Designing an antibody Fv against a fungal bZIP domain-containing protein

The target is a bZIP domain-containing protein from Sordariomycetes fungi, and the sequence used here may be just one domain of it. The binder is an antibody Fv, made of a heavy and a light variable domain. Every structure and binding outcome below comes from prediction, and none has been measured.

Target sequence: MNQSTQALQKRLSEAIAEHGKKQEELNEILEFLETIDNADLDQMSGSASSARNRRRKAKTQTVRDEKDRYEKKRDDLEVAMARMLEKIYEIKEALNSEAH

Starting Fv: VH: QVQLKQSGPGLVQPSQSLSITCTVSGFSLTSHNVHWVRQSPGKGLEWLGVIKANGITVYNTPFTSRLSINKDNSKSQVFFKMNSLQSNDTAIYYCARGGPKYSSYFDYWGQGTLVTVSA VL: DILLTQSPVILSVSPGERVSFSCRASQSIIFMLHWYQQRTNGSPRLLIKYVIQLEDGIPSRFSGSGSGTDFTLSINSVESEDIADYYCQQRNRKPYTFGAGTKLELK

The predicted pose of the binder on its target:
């Protein structure tokens, strides 16, 4: 195996490992968002006229703000991981060209 | 060595209940989720639900009224109970370990329990 | 529910050939897709997690690719021990769903 092929194989292994670490981060974010989504579906409010309804609305808005923050974290991470996948496929393609 | 061993009967009469015990070894029920999946000729592999490490359960919607999953962490046992079985519930029932860190791939599976619901 | 469509239903190949299994999702699952092997009379066996990550103990002739809605499992040189059914599974949204499977057989 020549030095070029060995270097590409090392880069591939490292890229797959880094993608796996990012996947662990994403799993944690997705689990959190699923928990919030289930809680939001259980909250039905038609009126804000009572003090209890105002407190519920305020708590719902705080939960919504936290959901928005985690959705942004998810979206940013997904973009980064998609770029990592593109690099992984480029390395695989380069390895295939070296074999021919 | 991670193992999931299943018990339970093979033949069930219509309208009766199914009970399967999944005994785990090589990991703690407080560190991994345990899922239940069945396999039938009509619907293939079908996810039924999960009991999480923290004890919370989530069921696939069609089964919420008749499925109950419980566990005893100290005995390393997960208990699957499904009521009101009909002939289309004939399947192989599996318990399966979820991967770490909230992963929902199934890295270890029980041997399966064939359940036949007689007509 | 997210539908996973596997094609073809049956793959017939000779030993040593390269084979590819297709799995298509009814909506984007990004890269939240896993592959399983099931031999006759056996339980499912995890092969690949999250499209590209080979499970420990799985031979390097297995690989995966894809993203979004279109995914592929490949075996670069089929061996007789690879005779089995192959299933994809998504975890992007509950309920988790499986494809109907592709049967690999040798000529």
């Amino acid at each position: 195996m020549n030095q070029s092929t060995q270097a590409l194989q090392k880069r591939l292994s490292e890229a797959i490992a880094e993608h796996g670490k990012k996947q662990e981060e994403l799993n944690e974010i997705l689990e959190f968002l699923e928990t919030i989504d289930n809680a939001d579906l259980d909250q039905m409010s038609g009126s804000a006229s009572s003090a209890r309804n105002r407190r519920r609305k305020a708590k719902t808005q705080t939960v919504r703000d936290e959901k928005d923050r985690y959705e942004k974290k998810r979206d940013d991470l997904e973009v980064a991981m998609a770029r990592m996948l593109e690099k992984i496929y480029e390395i695989k393609e380069a390895l295939n060209s070296e074999a021919h | 060595q991670v193992q999931l061993k299943q018990s339970g009967p093979g033949l069930v009469q219509p309208s009766q209940s199914l009970s399967i015990t999944c005994t785990v070894s090589g990991f703690s029920l407080t560190s991994h989720n345990v899922h239940w999946v069945r396999q039938s000729p009509g619907k293939g592999l079908e996810w039924l639900g999960v009991i999480k490490a923290n004890g919370i359960t989530v069921y696939n919607t069609p089964f919420t009224s008749r499925l109950s999953i419980n566990k005893d962490n100290s005995k390393s046992q997960v208990f699957f109970k499904m009521n009101s079985l009909q002939s289309n519930d004939t399947a192989i029932y599996y318990c399966a370990r979820g991967g770490p860190k909230y992963s929902s791939y199934f890295d270890y599976w029980g041997q399966g329990t064939l359940v036949t619901v007689s007509a | 529910d997210i539908l996973l469509t596997q094609s073809p239903v049956i793959l017939s190949v000779s030993p040593g050939e390269r084979v590819s299994f297709s799995c298509r999702a009814s909506q984007s699952i990004i890269f939240m897709l896993h592959w399983y092997q099931q031999r006759t009379n056996g339980s499912p066996r995890l092969l690949i997690k999250y499209v590209i990550q080979l499970e420990d103990g799985i031979p390097s002739r297995f690989s995966g690719s894809g993203s979004g809605t279109d995914f592929t499992l490949s075996i670069n040189s089929v061996e007789s021990e690879d005779i089995a059914d192959y299933y994809c599974q998504q975890r992007n949204r509950k309920p988790y769903t499986f494809g109907a499977g592709t049967k690999l057989e040798l000529k």

Residues are numbered sequentially along each chain, without a standard antibody scheme. Binder residues are labelled heavy or light.

The site is helical and draws on two stretches of the target. One, from about H19 to E34, is largely polar and rich in glutamate, and it meets both antibody chains. The other, from about E78 to K92, includes the hydrophobic M81, L85 and Y89 and meets the light chain. Each mutant is compared with the baseline, meaning the best design so far, which at first is the starting Fv.

Q: What happens when light I52G removes a side chain from CDR-L2?

A: Predicted binding is much weaker. In the baseline, light I52 rests against target H19, L85 and Y89, while the mutant has no reliable placement on the target. Glycine leaves nothing to cover that patch and makes the loop more flexible, either of which could explain the loss. The isoleucine stays.

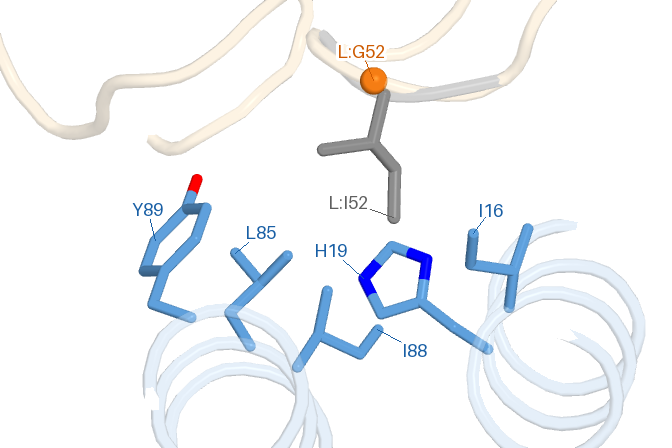
Light I52G overlaid on the baseline pose near target H19, L85 and Y89, with the old side chain gray, the new residue orange and target residues blue. The close-ups each come from a single predicted structure, whose polar contacts are dashed; the description keeps to bonds found in a majority of the models.

Q: How does light Y50M+R91Y+K94N fare?

A: The modelled interface deteriorates, and the mutant is dropped. Light Y50 in CDR-L2 lies against target Q23 and hydrogen-bonds to N27. In CDR-L3, light R91 grazes target N27 and L30, and light K94 forms a salt bridge with E34. The mutant's pose is uncertain. Losing both a hydroxyl and a paired charge is a plausible cause, but the three effects cannot be separated.

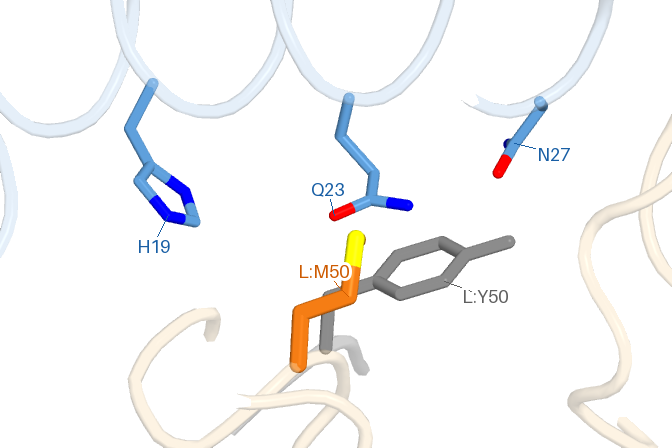
Light Y50M with target H19, Q23 and N27.

Q: What about light I52F+Q53N+R91K?

A: This combination is predicted to be strongly deleterious and is discarded. No dependable complex emerges. Phenylalanine keeps light 52 hydrophobic, but its rigid ring may not fit beside target L85 and Y89. Light Q53, which skims target H19, G20 and Q23, is shortened at the same time, and light 91 changes too, so the blame is unassigned.

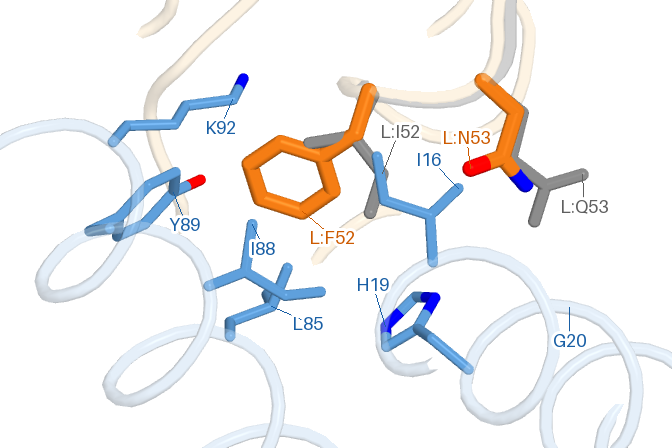
Light I52F+Q53N overlaid on the baseline pose near target H19, G20, L85 and Y89.

Q: What does heavy Y102S plus light I52P+Q53L do?

A: The modelled interaction gets far weaker, leaving the baseline in place. Heavy Y102 in CDR-H3 normally lies along target E28 and E31, and serine offers much less surface. Proline constrains the CDR-L2 backbone, while leucine removes a polar group beside it. Any of these could be why the model cannot position the mutant with confidence.

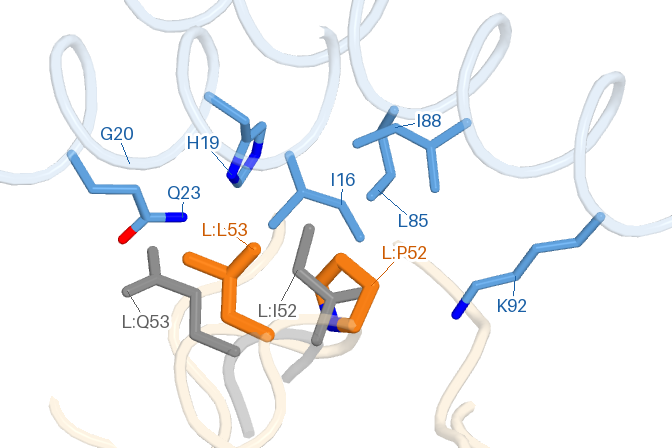
Light I52P+Q53L with target H19, G20, Q23 and L85.

Q: How does light Q53T behave alone?

A: It is predicted to be damaging, so glutamine stays. Light Q53 only brushes target H19, G20 and Q23, yet with threonine there the docking becomes uncertain. Such faint contacts do not explain the result, though a shorter, branched side chain might disturb the loop.

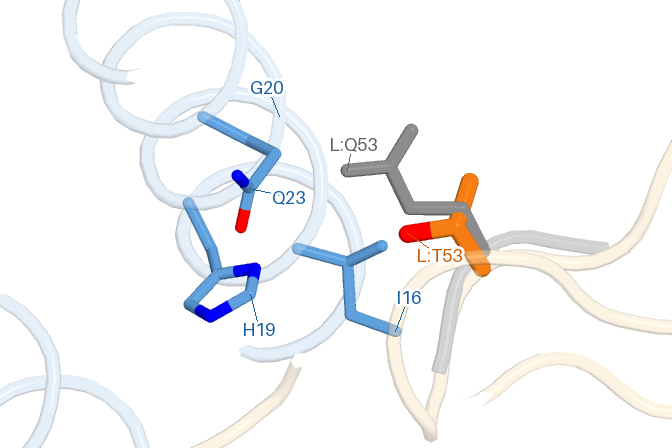
Light Q53T with target I16, H19, G20 and Q23.

Q: What follows from heavy Y102M on its own?

A: The mutation is predicted to be neutral and is not adopted. Where tyrosine meets target E28 and E31, methionine meets L30, E31 and E34. Heavy K101 picks up the contact with target E28, but heavy K52 loses its salt bridge to E31. The gains and losses appear to cancel.

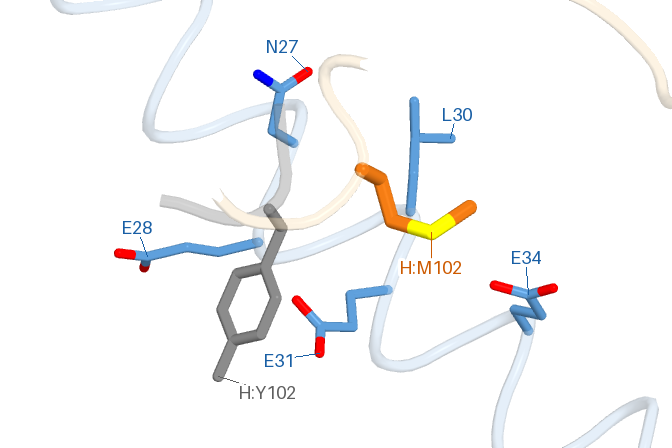
Heavy Y102M with target E28, L30, E31 and E34.

Q: What is the effect of light V51D in CDR-L2?

A: Predicted binding is weaker, and valine is retained. The valine just reaches target Y89, and the aspartate just reaches L85. Light F31 trades target L26 for H19 and A82, heavy K52 leans on E31, and the backbone hydrogen bond from light G64 to target K92 disappears. A charge beside the hydrophobic patch may be unsettling the fit.

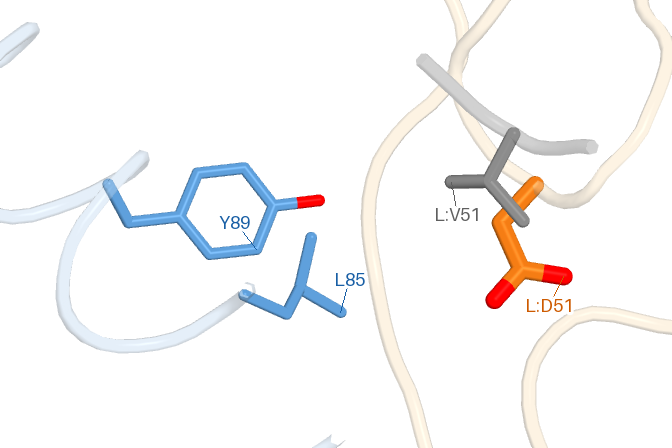
Light V51D with target L85 and Y89.

Q: How does heavy K101Y+Y102R plus light V51M turn out?

A: The modelled interface deteriorates sharply, with no trustworthy pose, and the mutant is set aside. Heavy K101 sits at the edge of target E24 and N27, so tyrosine there removes a positive charge near a glutamate. Arginine at heavy 102 might seem to suit target E28 and E31, but here it comes with that change and a longer side chain at light 51. Its own effect is unknown.

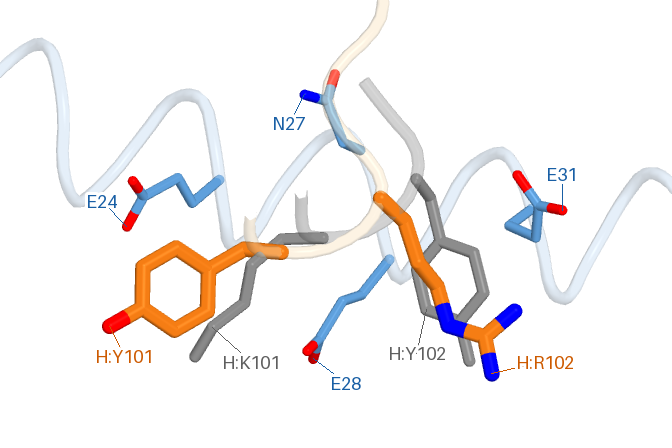
Heavy K101Y+Y102R with target E24, N27, E28 and E31.

Q: What does light I30E in CDR-L1 do?

A: It is predicted to be deleterious and is not kept. Light I30 lies against target E78, whereas the mutant finds no convincing position. Glutamate would bring a negative charge up to another, so repulsion is a likely explanation.

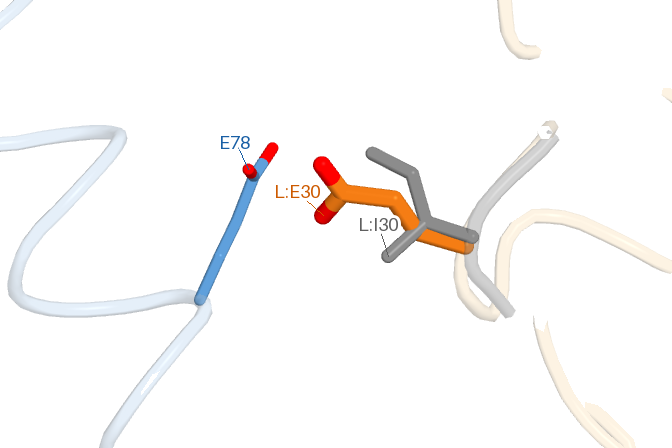
Light I30E overlaid on the baseline pose beside target E78.

Q: What comes of heavy Y102N plus light I52D+Q53T?

A: Predicted binding is far weaker, and the baseline stands. The complex is too uncertain to yield contacts. Light Q53T is already unfavorable alone, and this mutant also puts a charge where light I52 covers target L85 and Y89 and shrinks the side chain facing E28 and E31. Several penalties may be adding up.

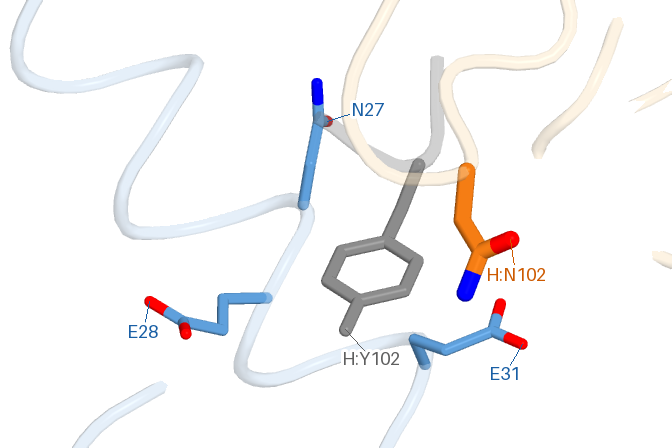
Heavy Y102N overlaid on the baseline pose near target N27, E28 and E31.

Q: How does light R91Q in CDR-L3 fare?

A: The modelled interface improves, and this mutant becomes the baseline. Arginine grazes target N27 and L30, and glutamine grazes only N27, so the gain seems to arise nearby. Heavy K101 now makes a backbone hydrogen bond to target N27, light M32 reaches Q23, and light F31 exchanges L26 for A82. A smaller, uncharged residue may let the surrounding loops settle more comfortably.

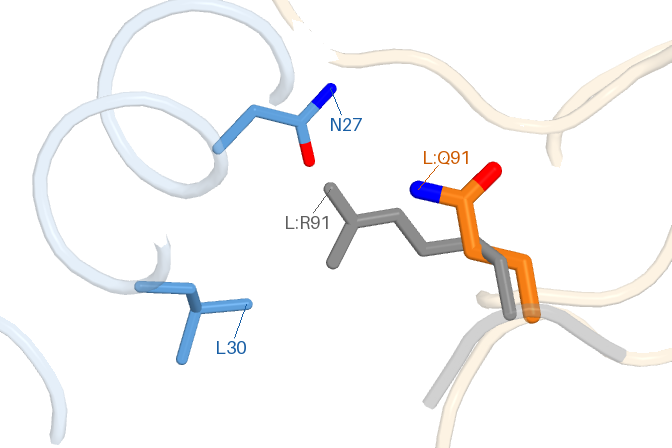
Light R91Q with target N27 and L30.

Q: What happens with heavy A53S+K101N plus light I30W?

A: The combination is predicted to be very damaging and is rejected. Heavy A53 in CDR-H2 has no lasting contact with the target. Heavy K101 now lies against target E24 as well as bonding to N27, and light I30 meets E78. Asparagine gives up lysine's reach and charge, while tryptophan adds bulk, but with no credible pose neither can be singled out.

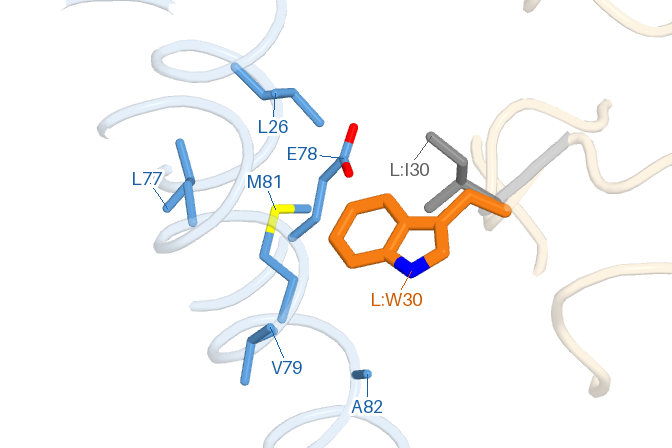
Light I30W overlaid on the baseline pose near target E78, V79, M81 and A82.

Q: And with light I30W+M32A+N92R?

A: The modelled interaction gets much stronger, and all three mutations enter the baseline. Light W30 keeps the contact with target E78. Light A32 gives up methionine's contacts with target Q23 and L26, and light I52 lets go of H19. Light N92 has no persistent partner, but the arginine replacing it forms a salt bridge with target E78, despite the like charge of target R74 nearby.

The bridge is an appealing explanation, although this mutant cannot divide the credit. It does show that tryptophan can be accommodated at light 30, at least in this company.

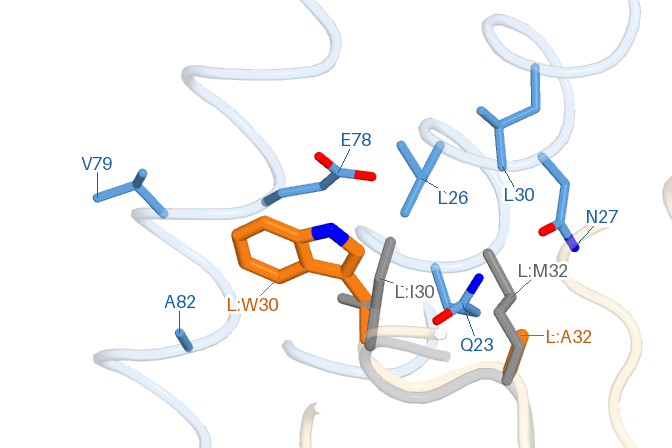
Light I30W+M32A with target Q23, L26, E78 and A82.

Q: What does heavy Y102F do to this baseline?

A: It is predicted to be tolerated, with no clear gain, so tyrosine stays. Both rings lie along target N27, E28 and E31. The hydroxyl therefore seems to contribute little.

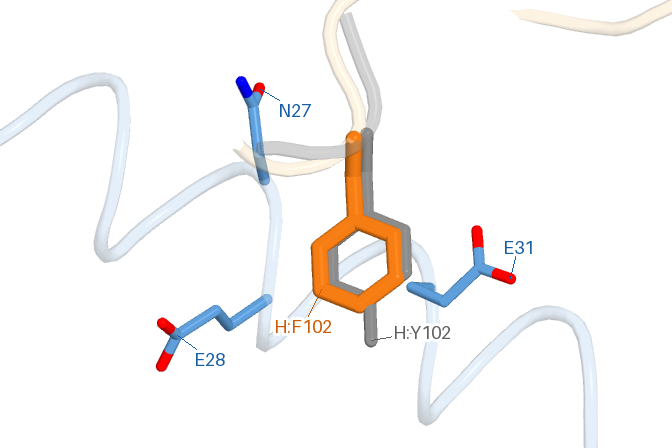
Heavy Y102F with target N27, E28 and E31.

Q: What about heavy Y102L?

A: Predicted binding is about the same, and the baseline is unchanged. Leucine covers the same target residues, N27, E28 and E31, while light I52 adds a contact with target I88 and light R92 one with L30. Together with the methionine result, this suggests that an aromatic ring is optional here.

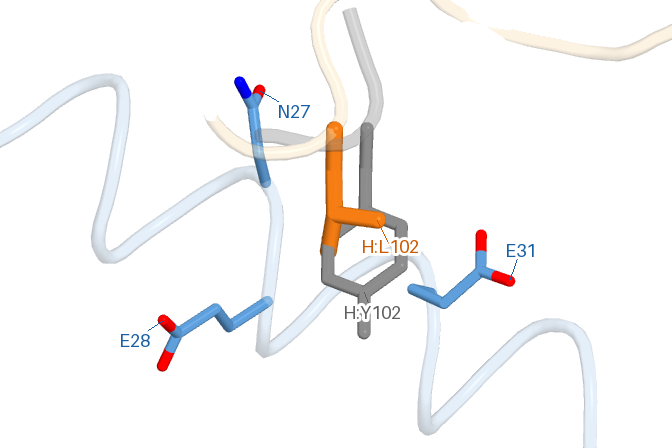
Heavy Y102L with target N27, E28 and E31.

Q: And heavy Y102A?

A: The modelled interaction gets weaker, and alanine is not adopted. It makes only glancing contact with target N27 and E31 and none with E28. The extra contacts seen with leucine recur, and light K94 gains a salt bridge to target E31, but they do not compensate. The position appears to need enough bulk to cover the helix surface.

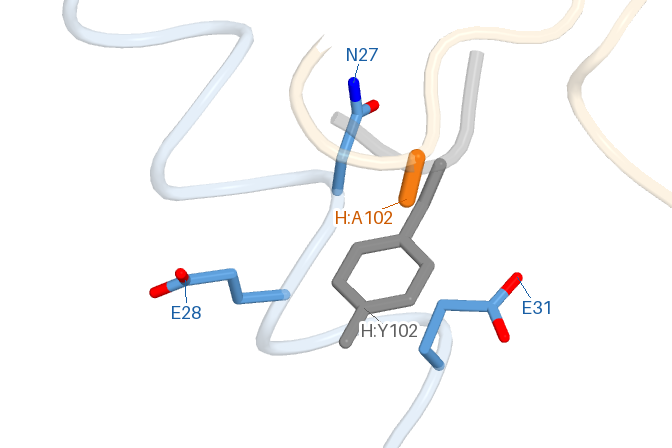
Heavy Y102A with target N27, E28 and E31.

Q: What is the effect of light R92Q?

A: The modelled interface deteriorates, so arginine remains. Glutamine holds no consistent contact, losing both the salt bridge to target E78 and the close approach to R74. The attraction evidently outweighs that repulsion, which supports a role for light R92 in the earlier triple mutant's gain.

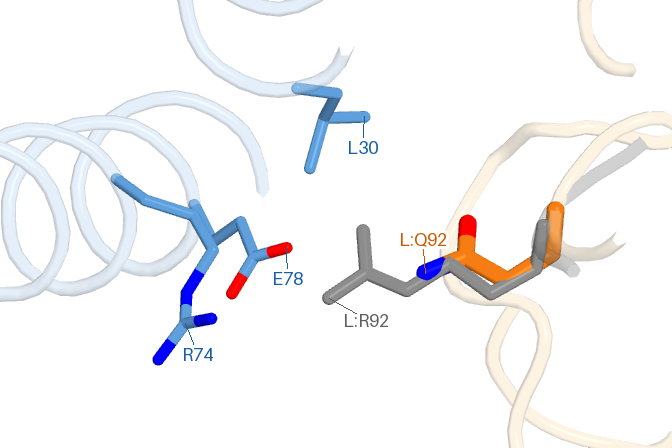
Light R92Q with target L30, R74 and E78.

Q: How does heavy K101Y plus light Y50L+R92V fare?

A: Predicted binding is much weaker, and none of the mutations is kept. The model no longer settles on a pose. Heavy 101 loses the lysine beside target E24, light 50 the hydroxyl that can bond to N27, and light 92 the charge paired with E78. Their individual costs are unresolved.

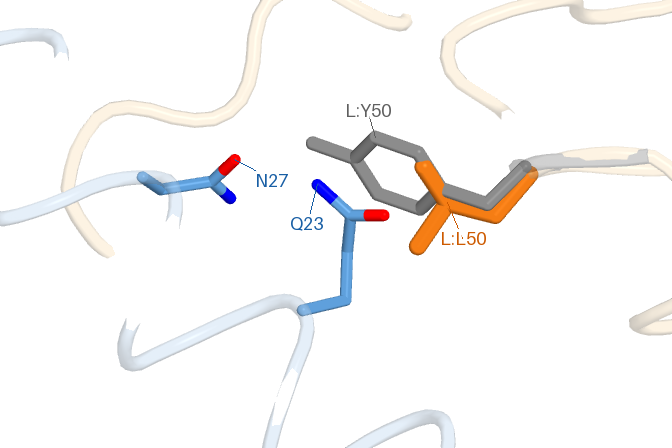
Light Y50L overlaid on the baseline pose near target Q23 and N27.

The best design overall is light I30W+M32A+R91Q+N92R with the heavy chain unchanged. Its predicted binding is much stronger than that of the starting Fv, and its interface is modelled with confidence.

Final Fv: VH: QVQLKQSGPGLVQPSQSLSITCTVSGFSLTSHNVHWVRQSPGKGLEWLGVIKANGITVYNTPFTSRLSINKDNSKSQVFFKMNSLQSNDTAIYYCARGGPKYSSYFDYWGQGTLVTVSA VL: DILLTQSPVILSVSPGERVSFSCRASQSIWFALHWYQQRTNGSPRLLIKYVIQLEDGIPSRFSGSGSGTDFTLSINSVESEDIADYYCQQQRRKPYTFGAGTKLELK

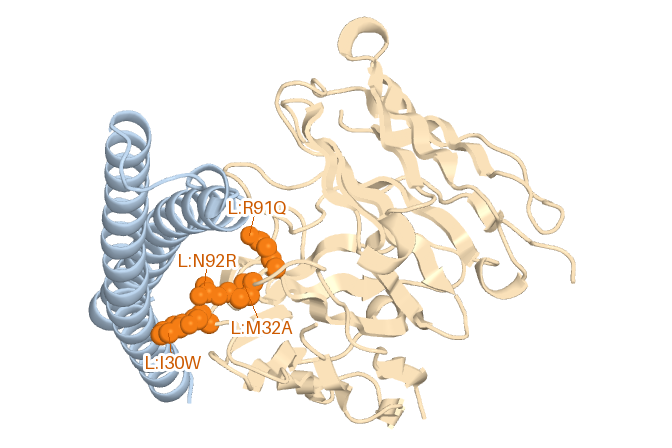
The final complex, with the target pale blue, the binder pale orange and side chains that differ from the start as orange spheres.

On the target's hydrophobic patch, the predictions favor nonpolar cover. Light I52 meets target I16, L85 and Y89, and light F31 meets H19, M81, A82 and L85. The framework helps, with light S65 against target Y89 and the light G66 backbone hydrogen-bonded to it. Around target N27, the favored design places hydrogen bonds from light Y50, heavy S103 and the heavy K101 backbone, with a neutral glutamine at light 91. Heavy 102 needs a sizeable, largely nonpolar side chain, and tyrosine, phenylalanine, leucine and methionine all serve.

The predictions also favor positive charges facing the target's glutamates: heavy K52 at E31, light K94 at E34 and light R92 at E78, though only the last is tested alone. Light W30 and A32 are supported only as part of a set. The changes to avoid are acidic residues at light 30 or 51, glycine at light 52, threonine at light 53, alanine at heavy 102 and loss of the charge at light 92.